Side-chain swaps in a minibinder against a DUF3368 domain-containing protein

The target is a DUF3368 domain-containing protein, or possibly one domain of it, with the sequence: MHRIIICDTSCFIILSKIGELDILQKLYGEIITTPDIAEEFGEILPDWVNIKSAESQNTQRILETQIDKGESSAIALALEVANSTLILDDFKARKIAQNLGLVFTGTIGIIIKAKLNGVIPSIKPFLEKIKATDFRISFEIEIQALKEAGE

The starting design is a helical minibinder of 68 residues: SKEEEERLAEEALEEIKNIAKKLGLEKVFEQFEYWLRKLDYKDLEEIYEDVKKDPENMNEKLFRILIR

Modelled complex:
Amino acid sequence: MHRIIICDTSCFIILSKIGELDILQKLYGEIITTPDIAEEFGEILPDWVNIKSAESQNTQRILETQIDKGESSAIALALEVANSTLILDDFKARKIAQNLGLVFTGTIGIIIKAKLNGVIPSIKPFLEKIKATDFRISFEIEIQALKEAGE
Amino acid sequence: SKEEEERLAEEALEEIKNIAKKLGLEKVFEQFEYWLRKLDYKDLEEIYEDVKKDPENMNEKLFRILIR
């Protein structure tokens, strides 16, 4: 039984902006996302990204009262599969996932895991490229990420 | 009201900052301030309580809550 990875818009955007989207394939093989997230991302996703919807629209509709549609669709799907990890960066979405007992990580967490699993030799080049985007990484955050990556 | 919620959020931020100051960790607070300021009052109070329980690990806690 392998873990299903459900990726949110922010991770696609950040990794695409730095030209490193393929790290997801290298780490996990295939990634799942939702039609709402694919639409929000707005670019053609690679063929190793599988688009899937939750069967129940009621759960997603309830979640949309608190978080955006993309995040709501991802969490609703995660609740219908037995063994998933969500990739979420928004605090409110992460908090809801936590309260529901779902497993999640963020984009920086994925990069750290890729280094720890030997998929990439270092997170430093990734962090340098991310600092050139509007995803805010302060010095102490960078230091903590390097520490957790064993660098 | 929105104004009262913003005041309460600012008060919660100041409480977290004061914990950091007492332990010489004000630079840690400053590094996470951008993300903390995005949060509503209720979320900030929960973070305050988590940090208060083990304030010396504020950097690791905030990183895991907000970033990782």

The target's site combines hydrophobic helix residues (F91, I108, I112, I141), charged neighbours (K92, K95, E140, E148) and loops around T105 and R136. Below, residues numbered up to 68 are the binder's, and higher numbers are the target's. All structures and binding effects described here are predicted by computation, not measured. Each mutant is made from and compared with the best design so far, and its swaps are carried forward only where stated.

1. The swap I67->F enlarges a helix 4 residue that rests against target I108 and I141. Predicted affinity is essentially unchanged. The ring keeps both partners and reaches F135, but binder W35 loses I141 and L66 loses its packing against F91, which may cancel the gain.

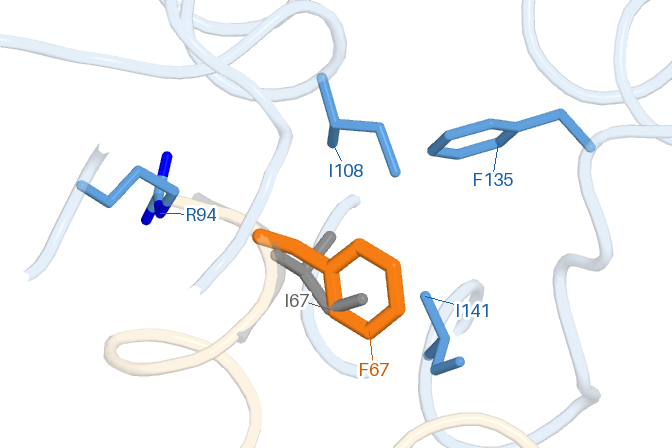
I67->F near target R94, I108, F135 and I141, with the old side chain gray, the new one orange and target residues blue. Only one of the repeated predictions is pictured each time, with dashes for its possible hydrogen bonds; a bond that most other predictions lack is treated as absent in the text.

2. This mutant combines F32->R, D40->N and R68->F. Beforehand, F32 touches I141, D40 pairs with K92, and R68 pairs with E148 while hydrogen-bonding to T105 and G106. Predicted affinity falls sharply. No reliable bound arrangement emerges, perhaps because salt bridges are removed just as a charge arrives beside hydrophobic I141.

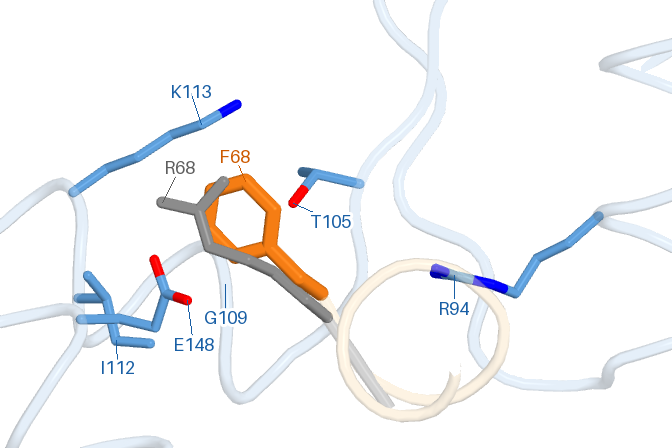
R68->F with target R94, T105, G109, I112, K113 and E148.

3. G24->I alters a loop glycine that has no lasting contact with the target. The mutant ranks far worse and cannot be placed with confidence. Contacts do not explain this; the binder's loop may need a backbone shape that glycine allows and branched isoleucine resists.

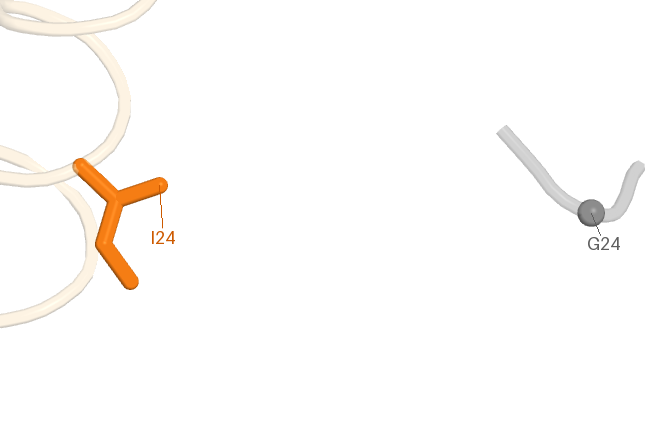
G24->I laid onto the earlier design's pose, with no target residue close enough to draw.

4. F32->Y, I67->F and R68->L change two neighbours of target I141 and the terminal partner of E148. The mutant is predicted to bind more tightly and becomes the best design so far. Y32 retains I141, F67 adds F135, and L68 keeps the backbone hydrogen bond to T105 without the salt bridge. Since I67->F alone is neutral, the benefit presumably involves the other swaps or the combination.

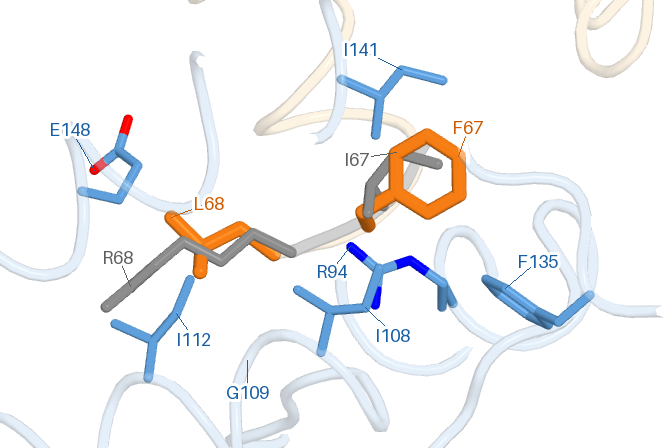
R68->L and I67->F among target residues including I108, F135, I141 and E148.

5. Y34->N, E46->L and N59->H replace residues that respectively lie against R136, pair with K95 and hydrogen-bond to Q144. The set is predicted to weaken binding greatly. H59 bonds to the E140 backbone, but N34 leaves R136, L46 only grazes K95, and binder Q31 loses hydrogen bonds. These losses probably outweigh the new bond.

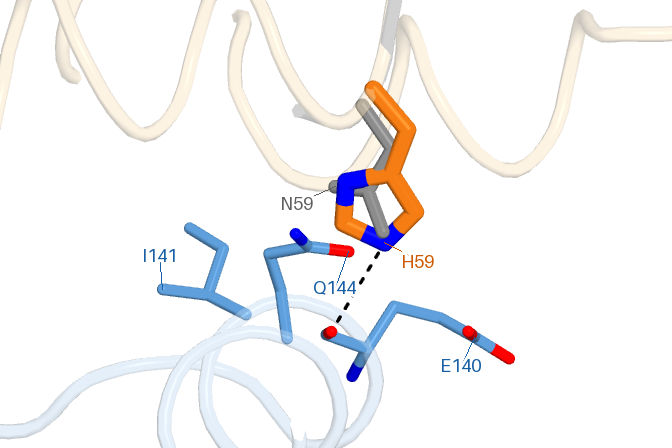
N59->H beside target E140, I141 and Q144.

6. F63->Y adds a hydroxyl to a helix 4 ring seated among I108, I112, I141, Q144, A145 and E148. Predicted affinity falls steeply. Y63 no longer reaches I108 or I112, suggesting that this largely nonpolar pocket has neither the room nor a partner for a hydroxyl.

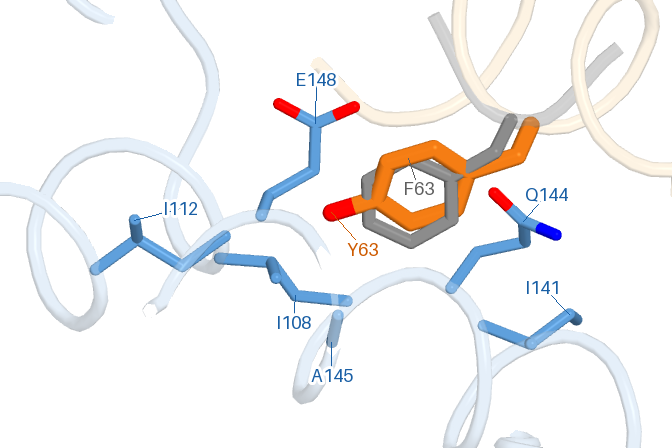
F63->Y among target I108, I112, I141, Q144, A145 and E148.

7. Y32->I, W35->E and D43->R span helices 2 and 3, where Y32 meets I141, W35 meets F135 and R136, and D43 meets F91 and K92. The mutant underperforms badly in silico, and its placement is uncertain. Arginine may be repelled by target K92 and K95, although losing two aromatic rings could also matter.

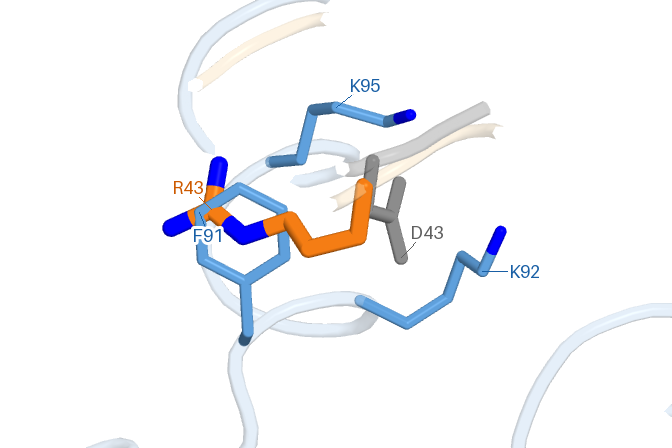
D43->R laid onto the earlier design's pose, near target F91, K92 and K95.

8. Y34->E, D43->Y and L66->E replace a ring against R136, the acid paired with K92, and a leucine skimming D89, F91 and R94. The mutant is predicted to bind far more weakly. Y43 lies against F91 and K95 without a salt bridge, and both glutamates make only marginal contact. Lost pairing and an acid near target D89 are plausible costs.

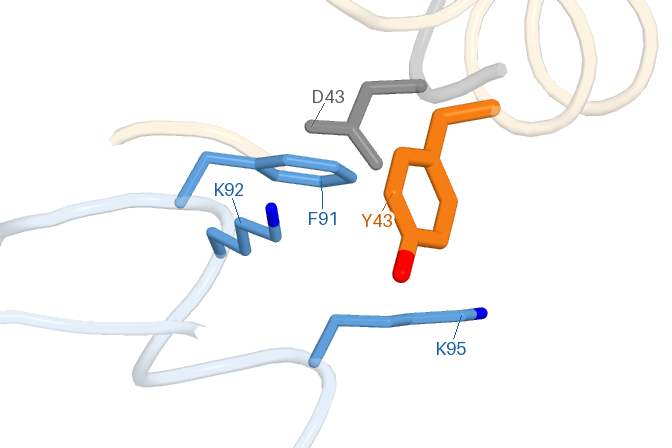
D43->Y beside target F91, K92 and K95.

9. In Y34->E, L39->Q and E60->K, the outgoing residues touch R136, F91 and Q144 respectively, with E60 also near the like-charged E148. The mutant ranks worse. Q39 and K60 keep their packing partners, but positions 34 and 35 both lose R136. Relieving the charge repulsion apparently does not compensate.

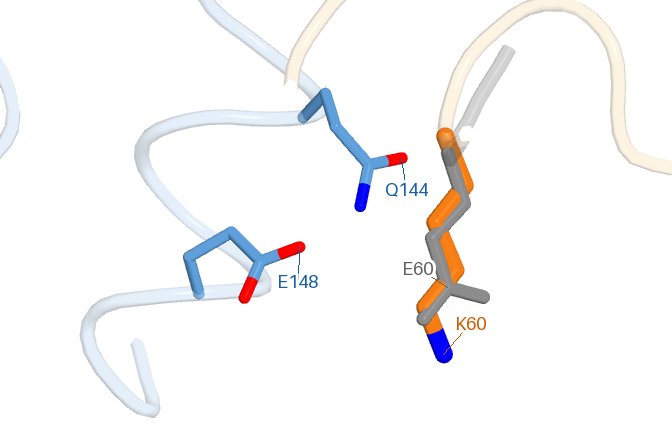
E60->K beside target Q144 and E148.

10. Q31->R, L39->F and R64->K affect a glutamine hydrogen-bonded to S138, F139 and E140, a leucine against F91, and an arginine paired with E148. Predicted affinity falls. R31 leans on E140 and I141 without those bonds, F39 retains F91, and K64 lacks the salt bridge. Binder Y34 and W35 also lose contacts, so the added bulk may displace helix 2.

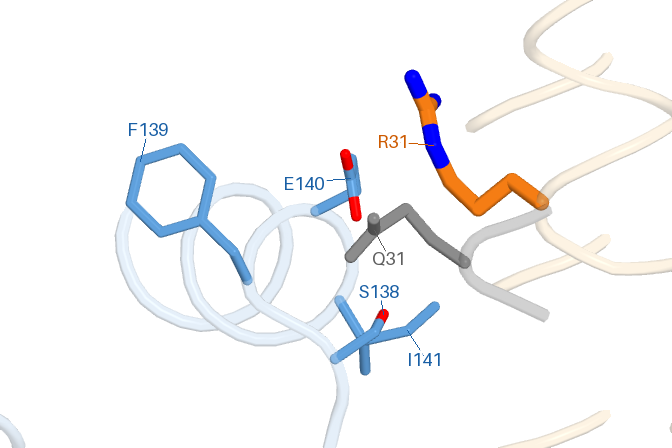
Q31->R with target S138, F139, E140 and I141.

11. F63->I, R64->L and L66->F all lie in helix 4, where F63 fills the pocket by I108 and I112, R64 pairs with E148, and L66 brushes F91. The mutant ranks far worse, with no dependable model of the complex. Isoleucine may underfill the pocket, though its effect is not isolated.

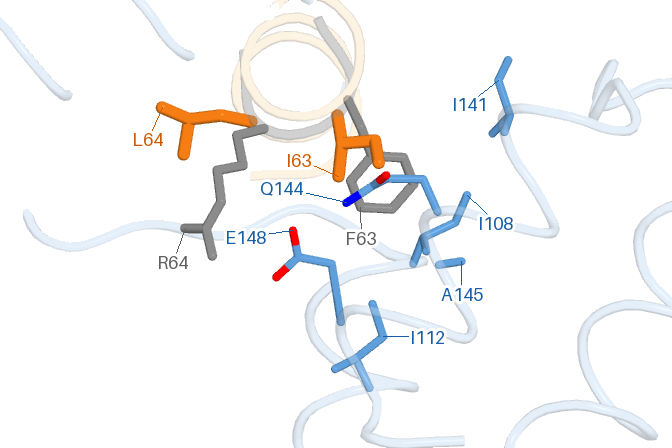
F63->I and R64->L laid onto the earlier design's pose, near target residues including I108, I112 and E148.

12. W35->Y, N59->K and L66->F replace the tryptophan against F135 and R136, the asparagine bonded to Q144, and the leucine brushing F91. The mutant outperforms the best design so far in silico, and all three swaps are kept. Y35 meets I141 and F66 settles against F91, while K59 hardly reaches Q144. Better hydrophobic packing may outweigh the lost polar contacts.

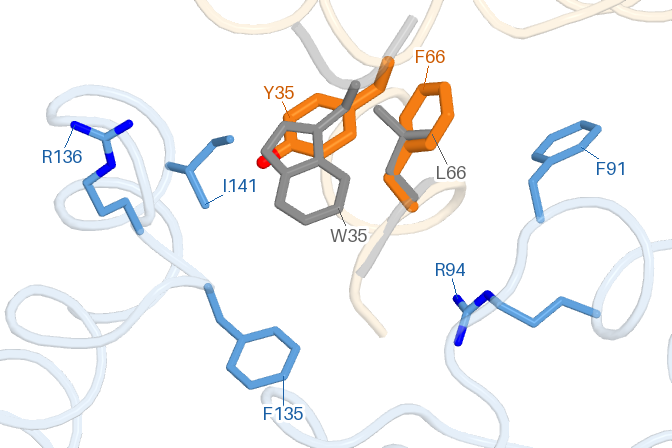
W35->Y and L66->F with target F91, R94, F135, R136 and I141.

13. E60->K, F63->M and F67->Y alter an acid now paired with K147, the pocket phenylalanine, and the ring against I108 and I141. Together they are predicted to weaken binding severely. The bound arrangement is unresolved; charge reversal beside K147 and a poorer hydrophobic fit are both possible causes.

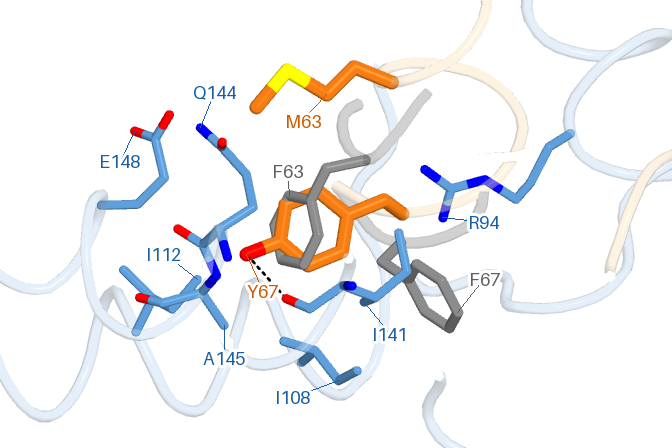
F67->Y and F63->M among target residues including I108, I112, I141 and A145.

14. I65->L accompanies the reversions F67->I and L68->R. Beforehand, I65 touches F91, F67 touches I108 and I141, and L68 touches E148. The mutant underperforms in silico. R68 regains its salt bridge, but L65 loses F91 and position 67 loses a backbone hydrogen bond to G109, suggesting that close fit here matters more than the charge pair.

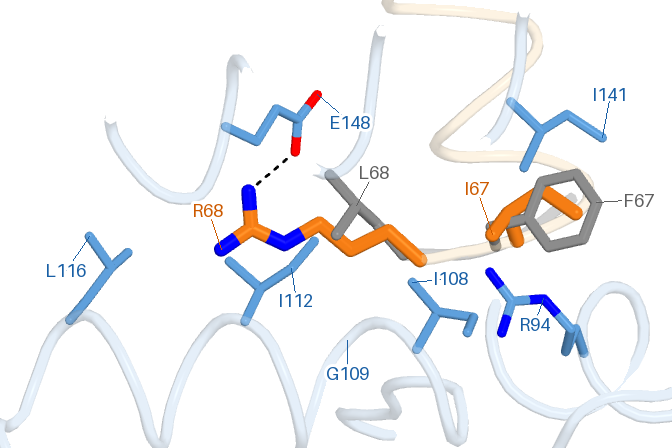
L68->R and F67->I among target residues including I108, G109, I141 and E148.

15. D54->N, K59->E and I65->L change a loop residue without a stable target partner, the lysine grazing Q144, and the isoleucine against F91. The mutant is predicted to bind more weakly. N54 remains unengaged and L65 keeps F91, whereas E59 sits near target E140. Repulsion is a reasonable explanation, although I65->L, shared with the previous mutant, may contribute.

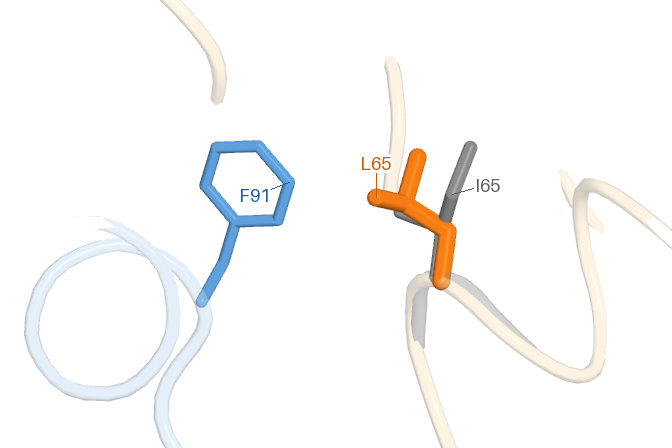
I65->L beside target F91.

16. Y35->W restores tryptophan where tyrosine rests against I141. Predicted affinity falls. W35 contacts R136 instead, and its larger ring may fit less comfortably. This single swap supports a contribution from tyrosine to the gain in mutant 12.

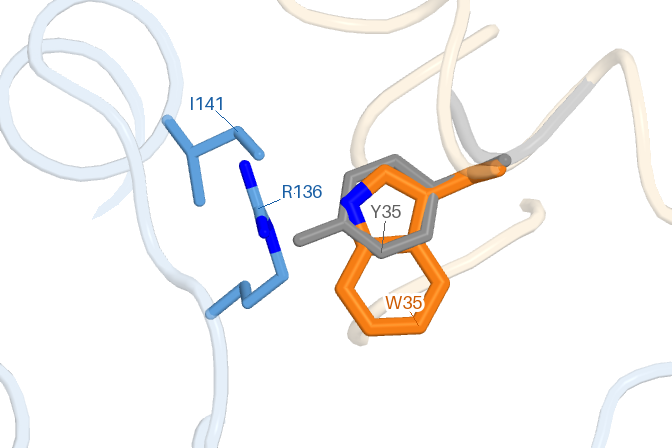
Y35->W with target R136 and I141.

17. Q31->G removes a helix 2 side chain that touches E140 and hydrogen-bonds to S138 and the F139 backbone. Predicted affinity rises, and the swap is carried forward. G31 bonds to S138 through its backbone, while binder K27 gains E140, Y35 gains R136 and F67 gains F135. Less bulk probably lets the helix sit more snugly against the target.

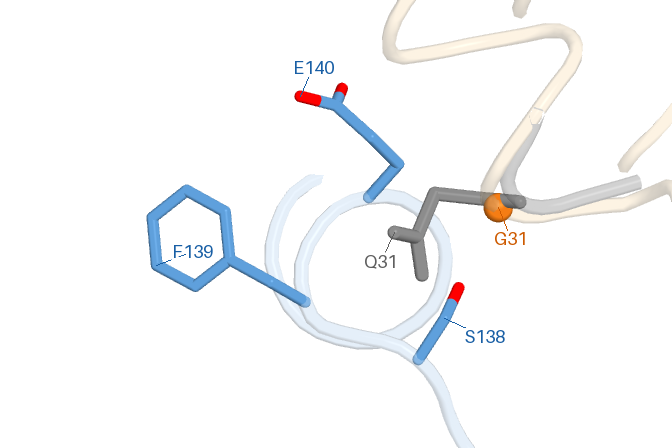
Q31->G beside target S138, F139 and E140.

18. E15->K, Y35->E and K59->Q replace an unengaged helix 1 residue, the tyrosine against R136 and I141, and the lysine near Q144. The mutant ranks about the same and is not kept. Neither K15 nor E35 holds a target contact, but Q59 bonds to the E140 backbone and lies against E140 and Q144, possibly offsetting the missing ring.

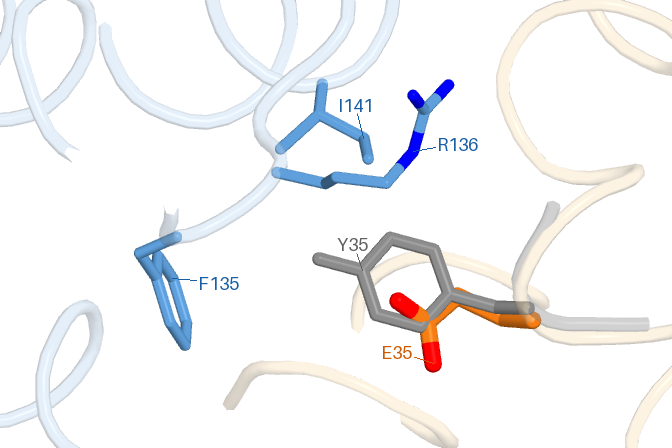
Y35->E with target F135, R136 and I141.

19. E60->Y, F66->Y and F67->Y put tyrosine in place of the partner of K147, the ring against F91, and the ring among I108, F135 and I141. Predicted affinity falls substantially. Y60 trades the salt bridge for contact with E148, Y66 retains F91, and Y67 bonds to the R136 backbone but leaves F135. The lost charge pair or a hydroxyl in nonpolar surroundings may be responsible.

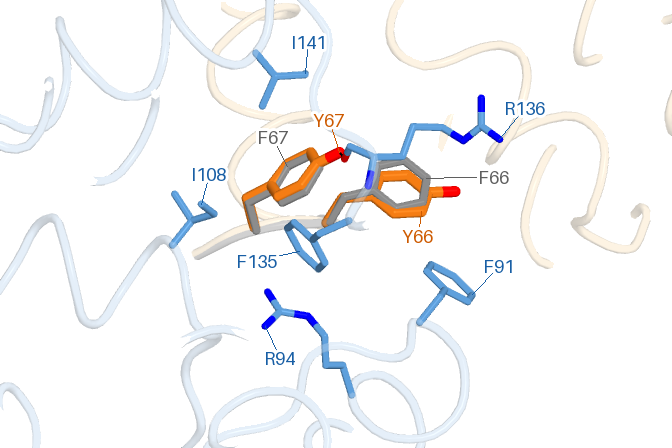
F67->Y and F66->Y with target F91, R94, I108, F135, R136 and I141.

The best design overall is mutant 17, which ranks far better than the start in silico. It carries Q31->G, F32->Y, W35->Y, N59->K, L66->F, I67->F and R68->L, giving the sequence: SKEEEERLAEEALEEIKNIAKKLGLEKVFEGYEYYLRKLDYKDLEEIYEDVKKDPENMKEKLFRIFFL

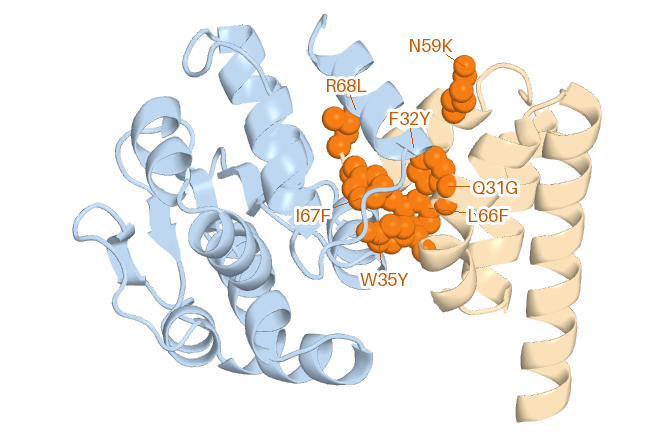
The final complex, with the target pale blue, the binder pale orange and side chains that differ from the start as orange spheres.

The predictions favor a binder with a hydrophobic face on helix 4: F63 in the pocket by I108, I112 and I141, F67 alongside it, and I65 and F66 against F91. Of these, the preference for phenylalanine over tyrosine at 63 is best supported, whereas F66 and F67 appear in gains only with other swaps. On helix 2, the predictions favor glycine at 31 and tyrosine over tryptophan at 35, although that ring is dispensable in one combination. Y32 covers I141, Y34 covers R136, and binder acids at 40, 43, 46 and 60 pair with target K92, K95 and K147.

The clearest swaps to avoid are F63->Y and G24->I. Combined mutants argue more tentatively against tyrosine at 67, leucine at 65, an acid at 59, the loss of Y34, and the removal of acids that face the target's lysines.